Mutating a nanobody against a PP2 domain-containing protein

The target is a PP2 domain-containing protein: QNRLKMDPEEVEARKYLGLQVQLGHCLSYILPQADEKLLWPSYIPLFDQLVYGISLNNGAQKYYLNKQTNSNRVYIPPKSLNIAWGHDPRYWKWELLEEWDKRALLAVLIKVNWFDVRGSVKASLLSSRILYLVAFVVYFNEDAHGWHVPVNLVLKKPNGCKIESKVNIEGKPKGEYFEVDAGELILDNCGCGDSGIIEFAMYEHGSHEKRGLVMKGVILRSKASDGCPHANVK

The starting nanobody, numbered sequentially rather than by an antibody scheme: QVQLVESGGGLVQSGDSLRLSCTASGRPISALNNGWYRQAPGKRRELVADISTSGDIYYADSVKGRFTISRDNTKDTVYLQMNSLKPEDTAVYYCNAEDLRVLQEYWGKGTQVTVSS

Predicted complex (target, then binder):
């Protein structure tokens, strides 16, 4: 069932495709975590399935292969985040995404003073030596209020280094998704063997009331090469 | 549902300028993260520039200072102004969009830019 080792048919198909995508060692970390039935043994349809996106670890993450850049993206839904007061219906409600036949729960902020949303992801889910942006994906509904104070963003890299910043999200158009950037990182080790944890937070702990932010989740997406030797492989 | 159509490519001499355009349909361009990628023969497709829904802009180091990405929401069009072109900029340039609502990427078919020495 598990294809941790590439069998000869997979190796041969990869060679035939001209190798714009590197799946060998990264795939060994991803495939055992998949929630849906993978399209084995048809290697090309499997690539298409991964490009479309697959759910991992009982819905804790969604993984997307970008075979054009030989990298990946990871999406972390709000149910996998630690949302302060998130299970209390006085403060947060959970609504389904209305525009697709696929179901995704969004966390809708009714009101809080202590706004605090945190998460983490294993570094092994990302491609090494690719520059990633880590961003919270949100929008403002009609009730949005209290965002005049910049929100705090934290990105903690596997080596323990932290990026801390304040981001002004006042004035963003209501009803349209936008990103709130927590920071950028690049994993220095080759392959998917990096064992560290990436942590991220978006918070504002002031005493004023905050309303109407809708949390879609966190995305870790490739941004660009940075001019180091790895950048020429992409 | 999103379709992207690039235009503006061509053959130019080193030092010349070109402006690429990418028109989106199916979704307002203001609702998308947009980017320009390029791919030279035998090389991987690489990000050149992008602009987020909130207007945050990124440039690859190889084009910083020479290329400018911009967006006209009323025309649903994203632009790449390419100044001081070099033979190394020769590639097929692809428009990319990411719809944050459904977390889907879309690609145009590309437009060829050729810079002669």
């Amino acid at each position: 069932q598990n294809r941790l080792k590439m069998d000869p048919e997979e190796v041969e198909a990869r060679k035939y495709l001209g190798l714009q995508v590197q799946l060998g060692h990264c795939l060994s970390y991803i495939l055992p975590q998949a929630d849906e039935k993978l399209l084995w043994p048809s290697y090309i349809p499997l690539f298409d399935q991964l490009v479309y996106g697959i759910s991992l670890n009982n819905g804790a993450q969604k993984y997307y292969l970008n075979k054009q850049t030989n990298s990946n993206r990871v999406y972390i839904p709000p149910k996998s985040l630690n949302i302060a007061w998130g299970h209390d219906p006085r403060y947060w409600k959970w609504e389904l995404l209305e525009e697709w036949d696929k179901r995704a729960l969004l966390a809708v902020l009714i009101k809080v003073n202590w706004f605090d949303v945190r998460g983490s992801v294993k570094a092994s889910l990302l491609s090494s030596r690719i520059l990633y942006l880590v961003a919270f994906v949100v929008y403002f509904n009609e009730d949005a209020h209290g965002w005049h104070v910049p929100v705090n963003l934290v990105l903690k890299k596997p080596n323990g280094c932290k990026i801390e910043s304040k981001v002004n999200i006042e004035g963003k158009p209501k009803g349209e998704y936008f990103e709130v950037d927590a920071g950028e990182l690049i994993l220095d080790n080759c392959g998917c063997g990096d064992s560290g944890i990436i942590e991220f937070a978006m918070y504002e702990h002031g005493s004023h009331e905050k309303r109407g932010l809708v949390m879609k989740g966190v995305i870790l997406r490739s941004k660009a090469s940075d001019g180091c030797p790895h950048a020429n492989v992409k | 549902q999103v379709q992207l159509v690039e235009s503006g490519g061509g053959l130019v001499q080193s030092g010349d300028s070109l402006r690429l355009s990418c028109t989106a349909s199916g979704r307002p361009i203001s609702a998308l993260n947009n980017g320009w990628y390029r791919q030279a023969p035998g090389k991987r497709r690489e990000l050149v520039a992008d602009i987020s829904t909130s207007g945050d802009i990124y440039y690859a180091d190889s084009v910083k200072g020479r290329f400018t990405i911009s967006r006209d929401n009323t025309k649903d069009t994203v632009y790449l102004q390419m100044n001081s072109l070099k033979p190394e900029d020769t590639a097929v340039y692809y428009c990319n969009a990411e719809d944050l609502r459904v977390l889907q990427e879309y690609w145009g078919k590309g437009t060829q830019v050729t810079v002669s020495s």

All structures and binding effects here are computed predictions, not measurements.

1. Q: Are the binder mutations Ala31→Ile, Leu100→Trp and Val102→Ile likely to make it stickier? A: No, likely far less sticky, with no reliable pose. In CDR3, Leu100 sat against target Val137, Tyr177, Phe178 and Glu179, and Val102 against target Trp100; CDR1's Ala31 only grazed target Glu176. Tryptophan may overfill the leucine's site, though all three side chains grow. The starting design remains the parent.

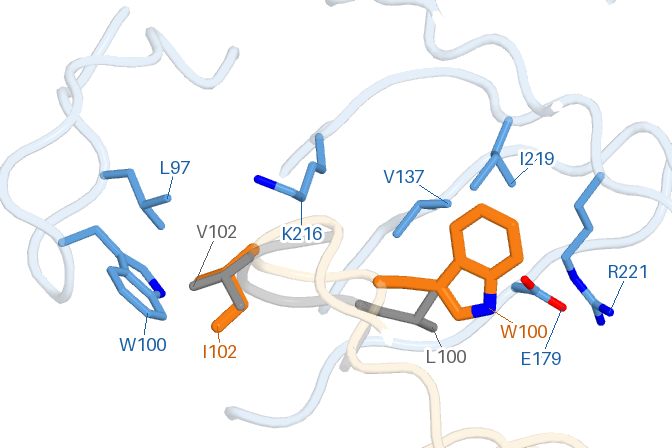
Leu100→Trp and Val102→Ile overlaid on the parent's pose near target Trp100, Val137 and Glu179, with old side chains gray, new ones orange and target residues blue. Throughout, dashed lines are the polar contacts of just the one model drawn; the text goes by what most predictions agree on, which may be fewer bonds.

2. Q: What happens to binding with Ser54→Asn and Tyr58→Phe in CDR2? A: It likely stays put. Position 54 trades contact with target Lys172 for a hydrogen bond to the target's Glu179 backbone. Phe58 keeps target Lys223 and adds Leu131. Elsewhere one salt bridge forms and another breaks, perhaps evening things out. Neither mutation is kept.

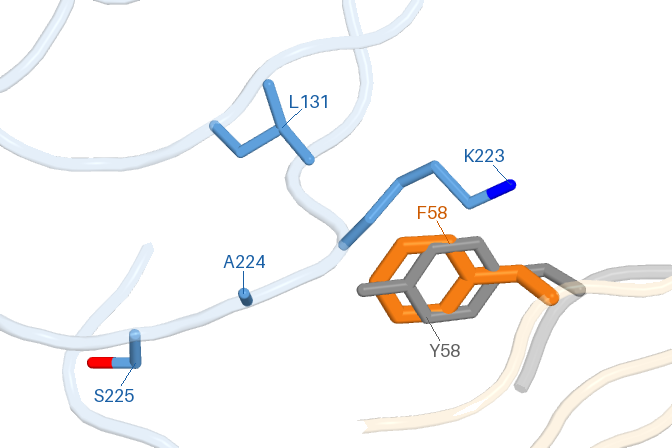
Tyr58→Phe beside target Leu131 and Lys223.

3. Q: Would Asn33→Thr, Tyr58→Phe and Glu98→Leu make a stronger or weaker candidate for binding? A: Stronger, it seems. The binder's Glu98 paired with target Arg73 and Arg221 but sat near the negative Glu179. Leu98 simply packs against Arg73, so relief from repulsion may outweigh the lost salt bridges. Thr33 gives up a hydrogen bond to target Glu179, while Phe58 stays on target Lys223. All three enter the parent.

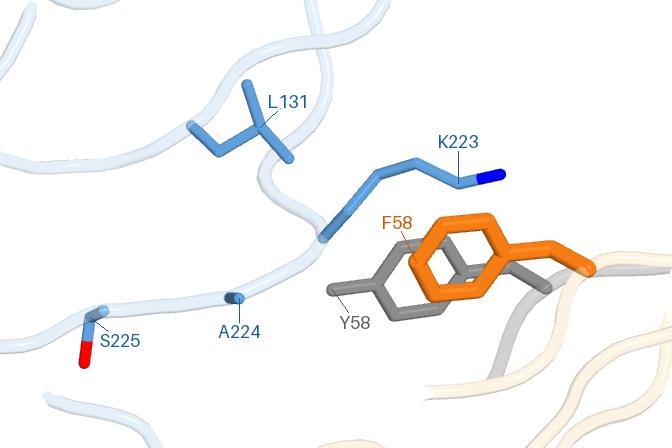
Tyr58→Phe with target Leu131, Lys223 and Ala224.

4. Q: Are Phe58→Leu and Leu103→Tyr likely to make the binder stickier? A: No, likely much less sticky. Leu58 still meets target Lys223. In CDR3, Tyr103 retains the leucine's contacts with target Arg73, Tyr75 and Lys216 and adds Tyr64, Val137 and Ile219. These extra contacts don't explain the drop, and the parent stands.

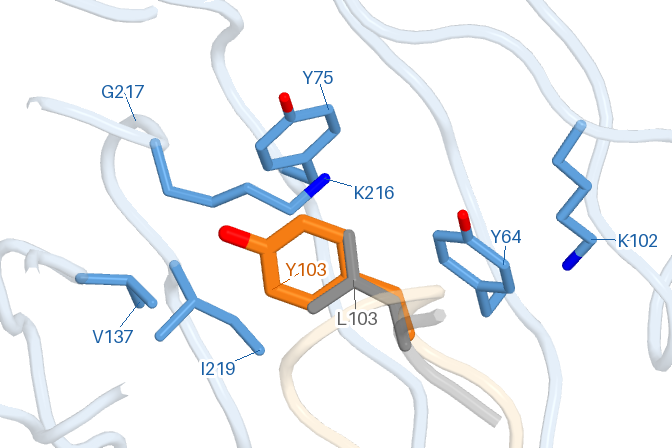
Leu103→Tyr among target Tyr64, Tyr75, Lys216 and Ile219.

5. Q: What happens to binding with Thr33→Ser, Ser52→Gly and Glu105→Pro? A: It likely falls sharply, and the model cannot place the binder with confidence. Thr33 and Ser52 only brushed the target, but CDR3's Glu105 had a hydrogen bond to target Asn66 and a salt bridge to Arg73. Proline can supply neither and restricts the backbone, making it a plausible culprit.

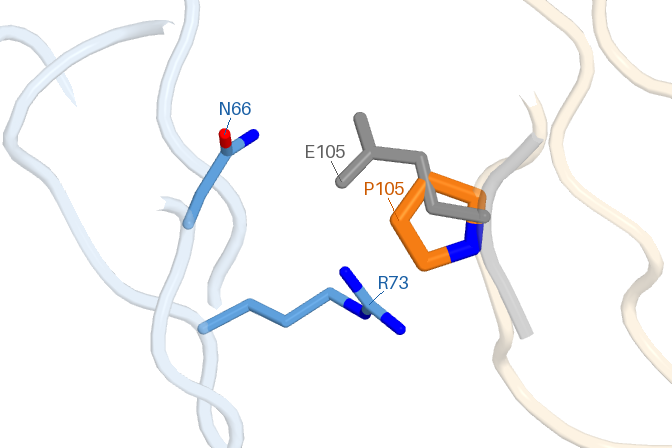
Glu105→Pro overlaid on the parent's pose by target Asn66 and Arg73.

6. Q: Would Ser54→Leu, Leu100→Glu and Arg101→Tyr make a stronger or weaker candidate? A: Much weaker, it seems, with no dependable pose. Leucine cannot replace Ser54's hydrogen bond to target Lys172, and Arg101 had rested on target Tyr177. Glu100 would bring negative charge to a largely hydrophobic site beside target Glu179, probably a poor match.

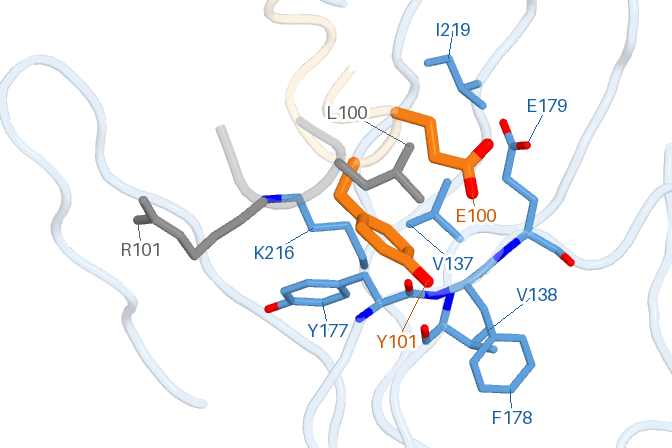
Leu100→Glu and Arg101→Tyr overlaid on the parent's pose near target Val137, Tyr177 and Glu179.

7. Q: Are Asp56→Asn and Val102→Thr likely to make the binder stickier? A: Yes, likely stickier. In CDR2, Asp56 only skimmed target Lys172, whereas Asn56 hydrogen-bonds to target Asp181; a neutral amide plausibly suits that acidic neighbor better. Val102 grazed target Tyr64, while Thr102 settles against target Trp100. Either could contribute, and both join the parent.

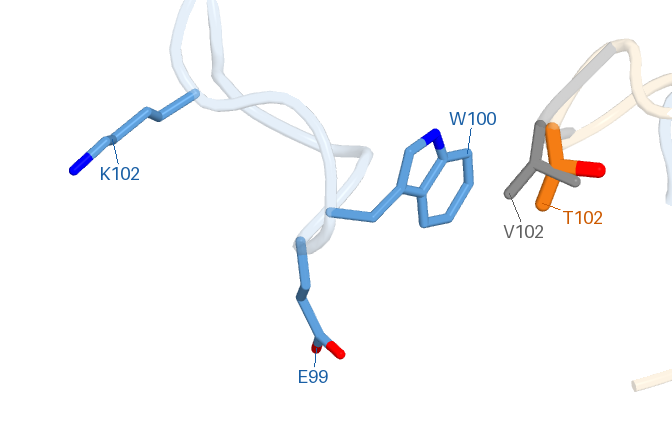
Val102→Thr beside target Glu99, Trp100 and Lys102.

8. Q: What happens to binding with Pro28→Lys, Leu100→Pro and Gln104→Tyr? A: It likely drops steeply. CDR1's position 28 has no lasting contact either way, and Tyr104, like the glutamine, hydrogen-bonds to target Tyr52. Pro100 keeps target Tyr177 but loses Val137, Phe178 and Glu179, suggesting it is too short for the site. The binder's Thr53 also loses bonds to target Glu179.

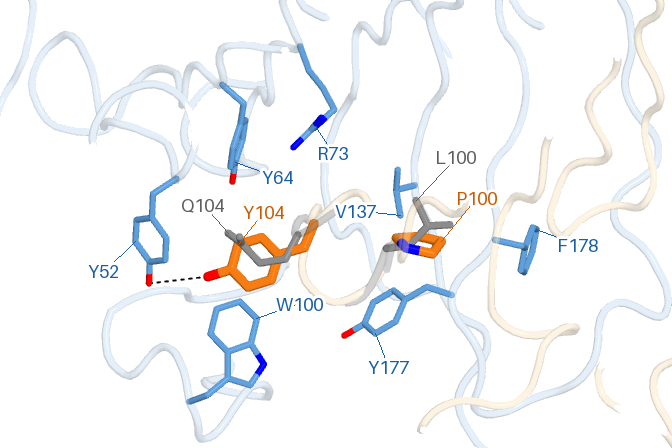
Leu100→Pro and Gln104→Tyr with target Tyr52, Val137 and Tyr177.

9. Q: Would Ser30→Thr, Asn34→Val and Ser54→Asn make a stronger or weaker candidate? A: Stronger, it seems. The two CDR1 positions make no consistent target contact before or after. Ser54 was only loosely engaged, but Asn54 hydrogen-bonds with target Lys172, Glu179 and Asp181. Mutant 2 carried Asn54 without a predicted gain, so any benefit may depend on neighbors such as the binder's Asn56. All three are carried forward.

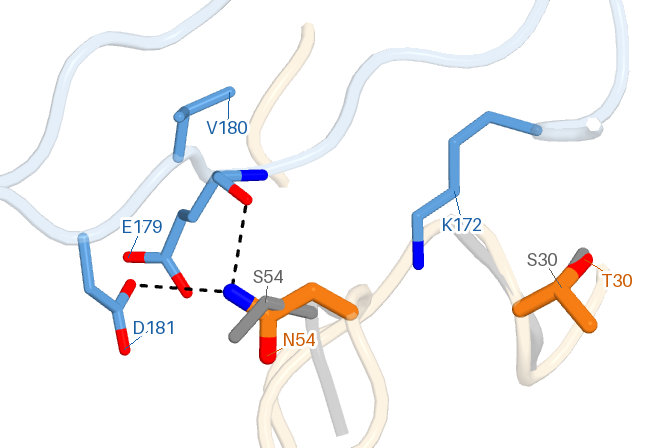
Ser54→Asn and Ser30→Thr, with target Lys172, Glu179 and Asp181.

10. Q: Are Thr53→Val and Gln104→Glu likely to make the binder stickier? A: No, likely far less sticky. CDR2's Thr53 packed against target Phe178 and hydrogen-bonded to the Glu179 backbone; valine, lacking the hydroxyl, merely grazes Tyr177. Glu104 swaps a bond to the target's Tyr52 backbone for a salt bridge with target Lys102, but lies near the negative Asp101. Both mutations may hurt.

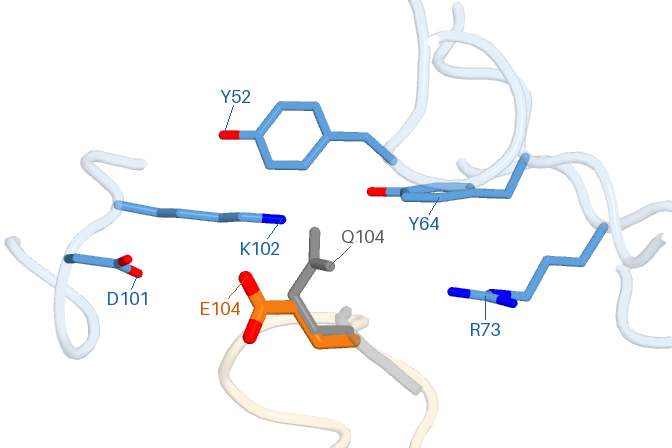
Gln104→Glu near target Tyr52, Asp101 and Lys102.

11. Q: What happens to binding with Ser52→Ala and Arg101→Lys? A: It likely holds steady. Ala52 loses hydrogen bonds to target Glu179 and Arg221. Lys101 gives up a salt bridge to target Glu98, but keeps Tyr177 and the backbone bond to Lys216, and adds one to target Trp100. The lost bonds appear dispensable or compensated. The parent is unchanged.

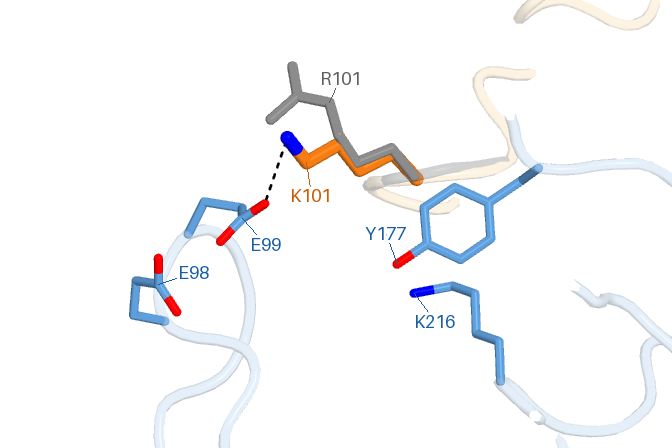
Arg101→Lys with target Glu98, Glu99, Tyr177 and Lys216.

12. Q: Would Thr53→His, Leu98→Lys and Leu100→His make a stronger or weaker candidate? A: Far weaker, it seems, and no convincing pose emerges. Lys98 would put positive charge where leucine lay against target Arg73. The histidines replace a small side chain on target Phe178 and a greasy one on Val137. Repulsion and poor fit could both be involved.

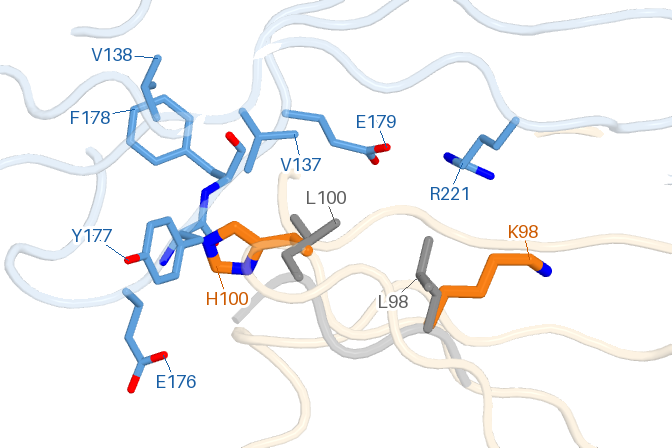
Leu98→Lys and Leu100→His overlaid on the parent's pose near target Val137, Phe178 and Arg221.

13. Q: Are Asp50→Tyr, Thr53→Phe and Glu105→Trp likely to make the binder stickier? A: No, likely much less sticky, with the pose left uncertain. CDR2's Asp50 formed salt bridges with target Arg221 and Lys223, and Glu105 with Arg73. Uncharged rings cannot replace those, and Phe53 has no hydroxyl for the target's Glu179 backbone. The added bulk may also crowd the interface.

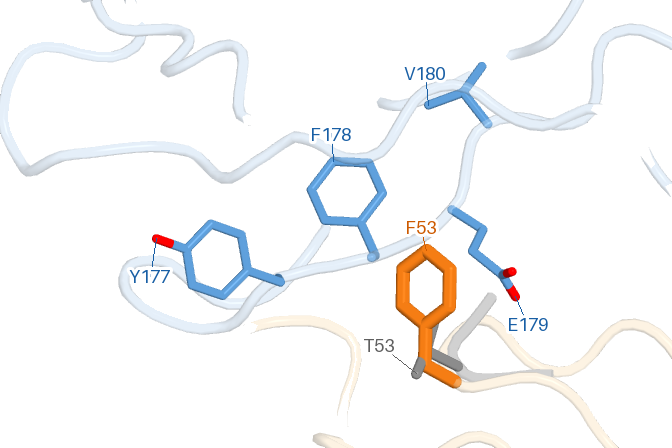
Thr53→Phe overlaid on the parent's pose by target Tyr177, Phe178 and Glu179.

14. Q: What happens to binding with Asp50→Ala and Thr102→Gly? A: It likely plunges, again without a trustworthy pose. Thr102 only brushed target Tyr64 and Trp100, so losing Asp50's salt bridges to target Arg221 and Lys223 is the likelier cause, although glycine could also loosen CDR3.

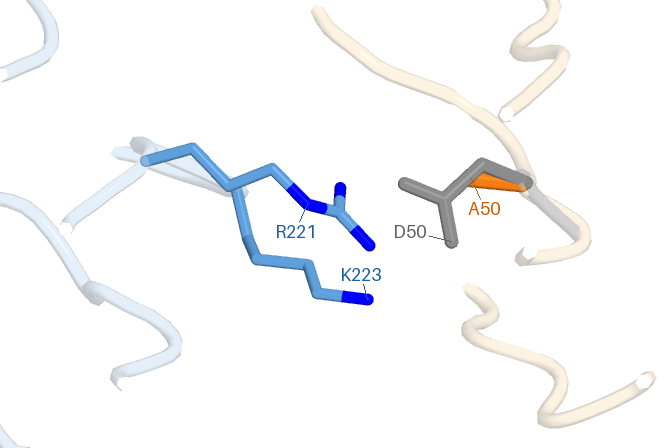
Asp50→Ala overlaid on the parent's pose beside target Arg221 and Lys223.

15. Q: Would Ser52→Arg and Leu103→Lys make a stronger or weaker candidate? A: Much weaker, it seems. The binder shifts: position 52 leaves target Glu179 and Arg221 for Leu96 and Glu98, and position 103 leaves target Tyr64, Tyr75 and Lys216 for Lys79, Trp94 and Leu105. Both original sites contain a positive residue, which may repel the new charges.

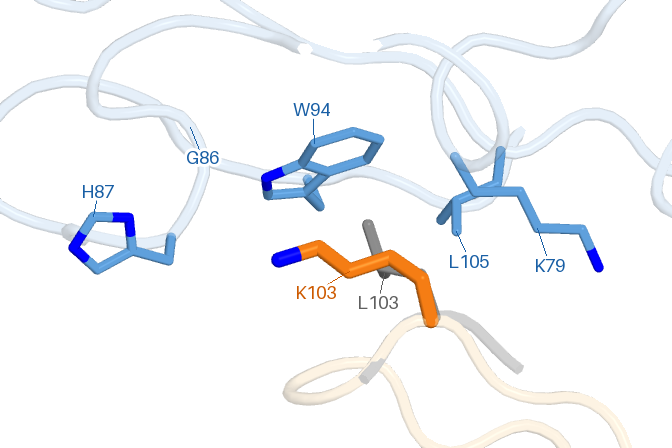
Leu103→Lys, with the old binder overlaid on the new pose, near target Lys79, Trp94 and Leu105.

16. Q: Are Thr53→His and Glu105→Asn likely to make the binder stickier? A: No, likely far less sticky. His53 stays on target Phe178, but its hydrogen bond moves from the Glu179 backbone to that of Tyr177. Asn105 hydrogen-bonds to target Arg73, losing the salt bridge and the bond to Asn66. The binder's Arg27, Thr33 and Ser52 also lose polar contacts, suggesting the disturbance spreads.

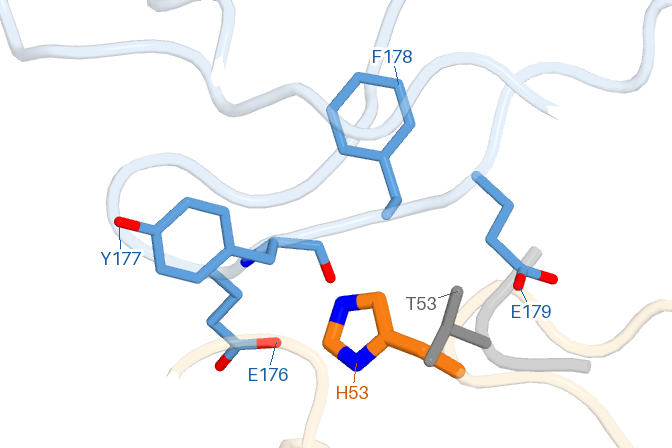
Thr53→His beside target Tyr177, Phe178 and Glu179.

17. Q: What happens to binding with Thr33→Leu, Thr53→Val and Asn56→Asp? A: It likely goes down. Leu33 exchanges a hydrogen bond to target Glu179 for packing on Arg221. Val53 keeps target Phe178 but loses the Glu179 backbone bond. Asp56 turns a hydrogen bond with target Asp181 into a pairing of like charges, consistent with neutrality helping in mutant 7.

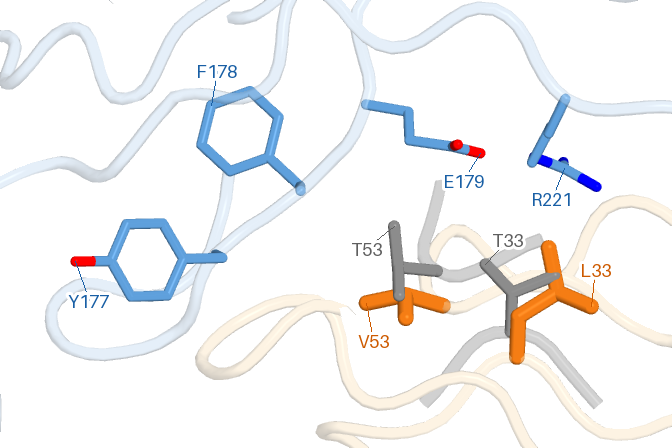
Thr33→Leu and Thr53→Val with target Phe178, Glu179 and Arg221.

The best design is mutant 9, which also carries the mutations from mutants 3 and 7. It has a confidently modelled interface and is predicted to bind far better than the start.

Its sequence: QVQLVESGGGLVQSGDSLRLSCTASGRPITALTVGWYRQAPGKRRELVADISTNGNIFYADSVKGRFTISRDNTKDTVYLQMNSLKPEDTAVYYCNALDLRTLQEYWGKGTQVTVSS

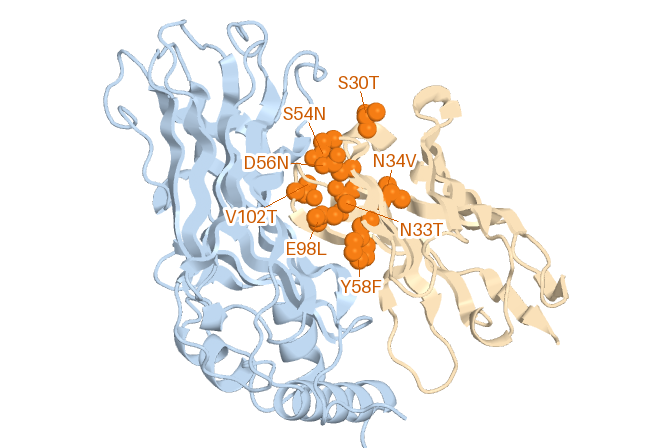
The final complex, with the target pale blue, the binder pale orange and side chains that differ from the start as orange spheres.

So what does this target want? Mutations always came in groups, so individual preferences are inferences. In CDR3, the predictions favor leucine at 100 against target Val137, Tyr177 and Phe178, at 103 against target Tyr64 and Tyr75, and at 98 against target Arg73. They favor acids facing the target's positive residues: Asp50 for Arg221 and Lys223, and Glu105 for Arg73. Along the target's Glu179 and Asp181, they favor neutral hydrogen-bonding side chains, namely the binder's Thr33, Thr53, Asn54 and Asn56. An aromatic ring at binder position 58 seems to suit target Lys223, while Ala52 and Lys101 are tolerated together.

The predictions argue against replacing the binder's Leu100 or Thr53, removing the charge at 50 or 105, placing acids at 56 or 100, and adding positive charge at 52, 98 or 103.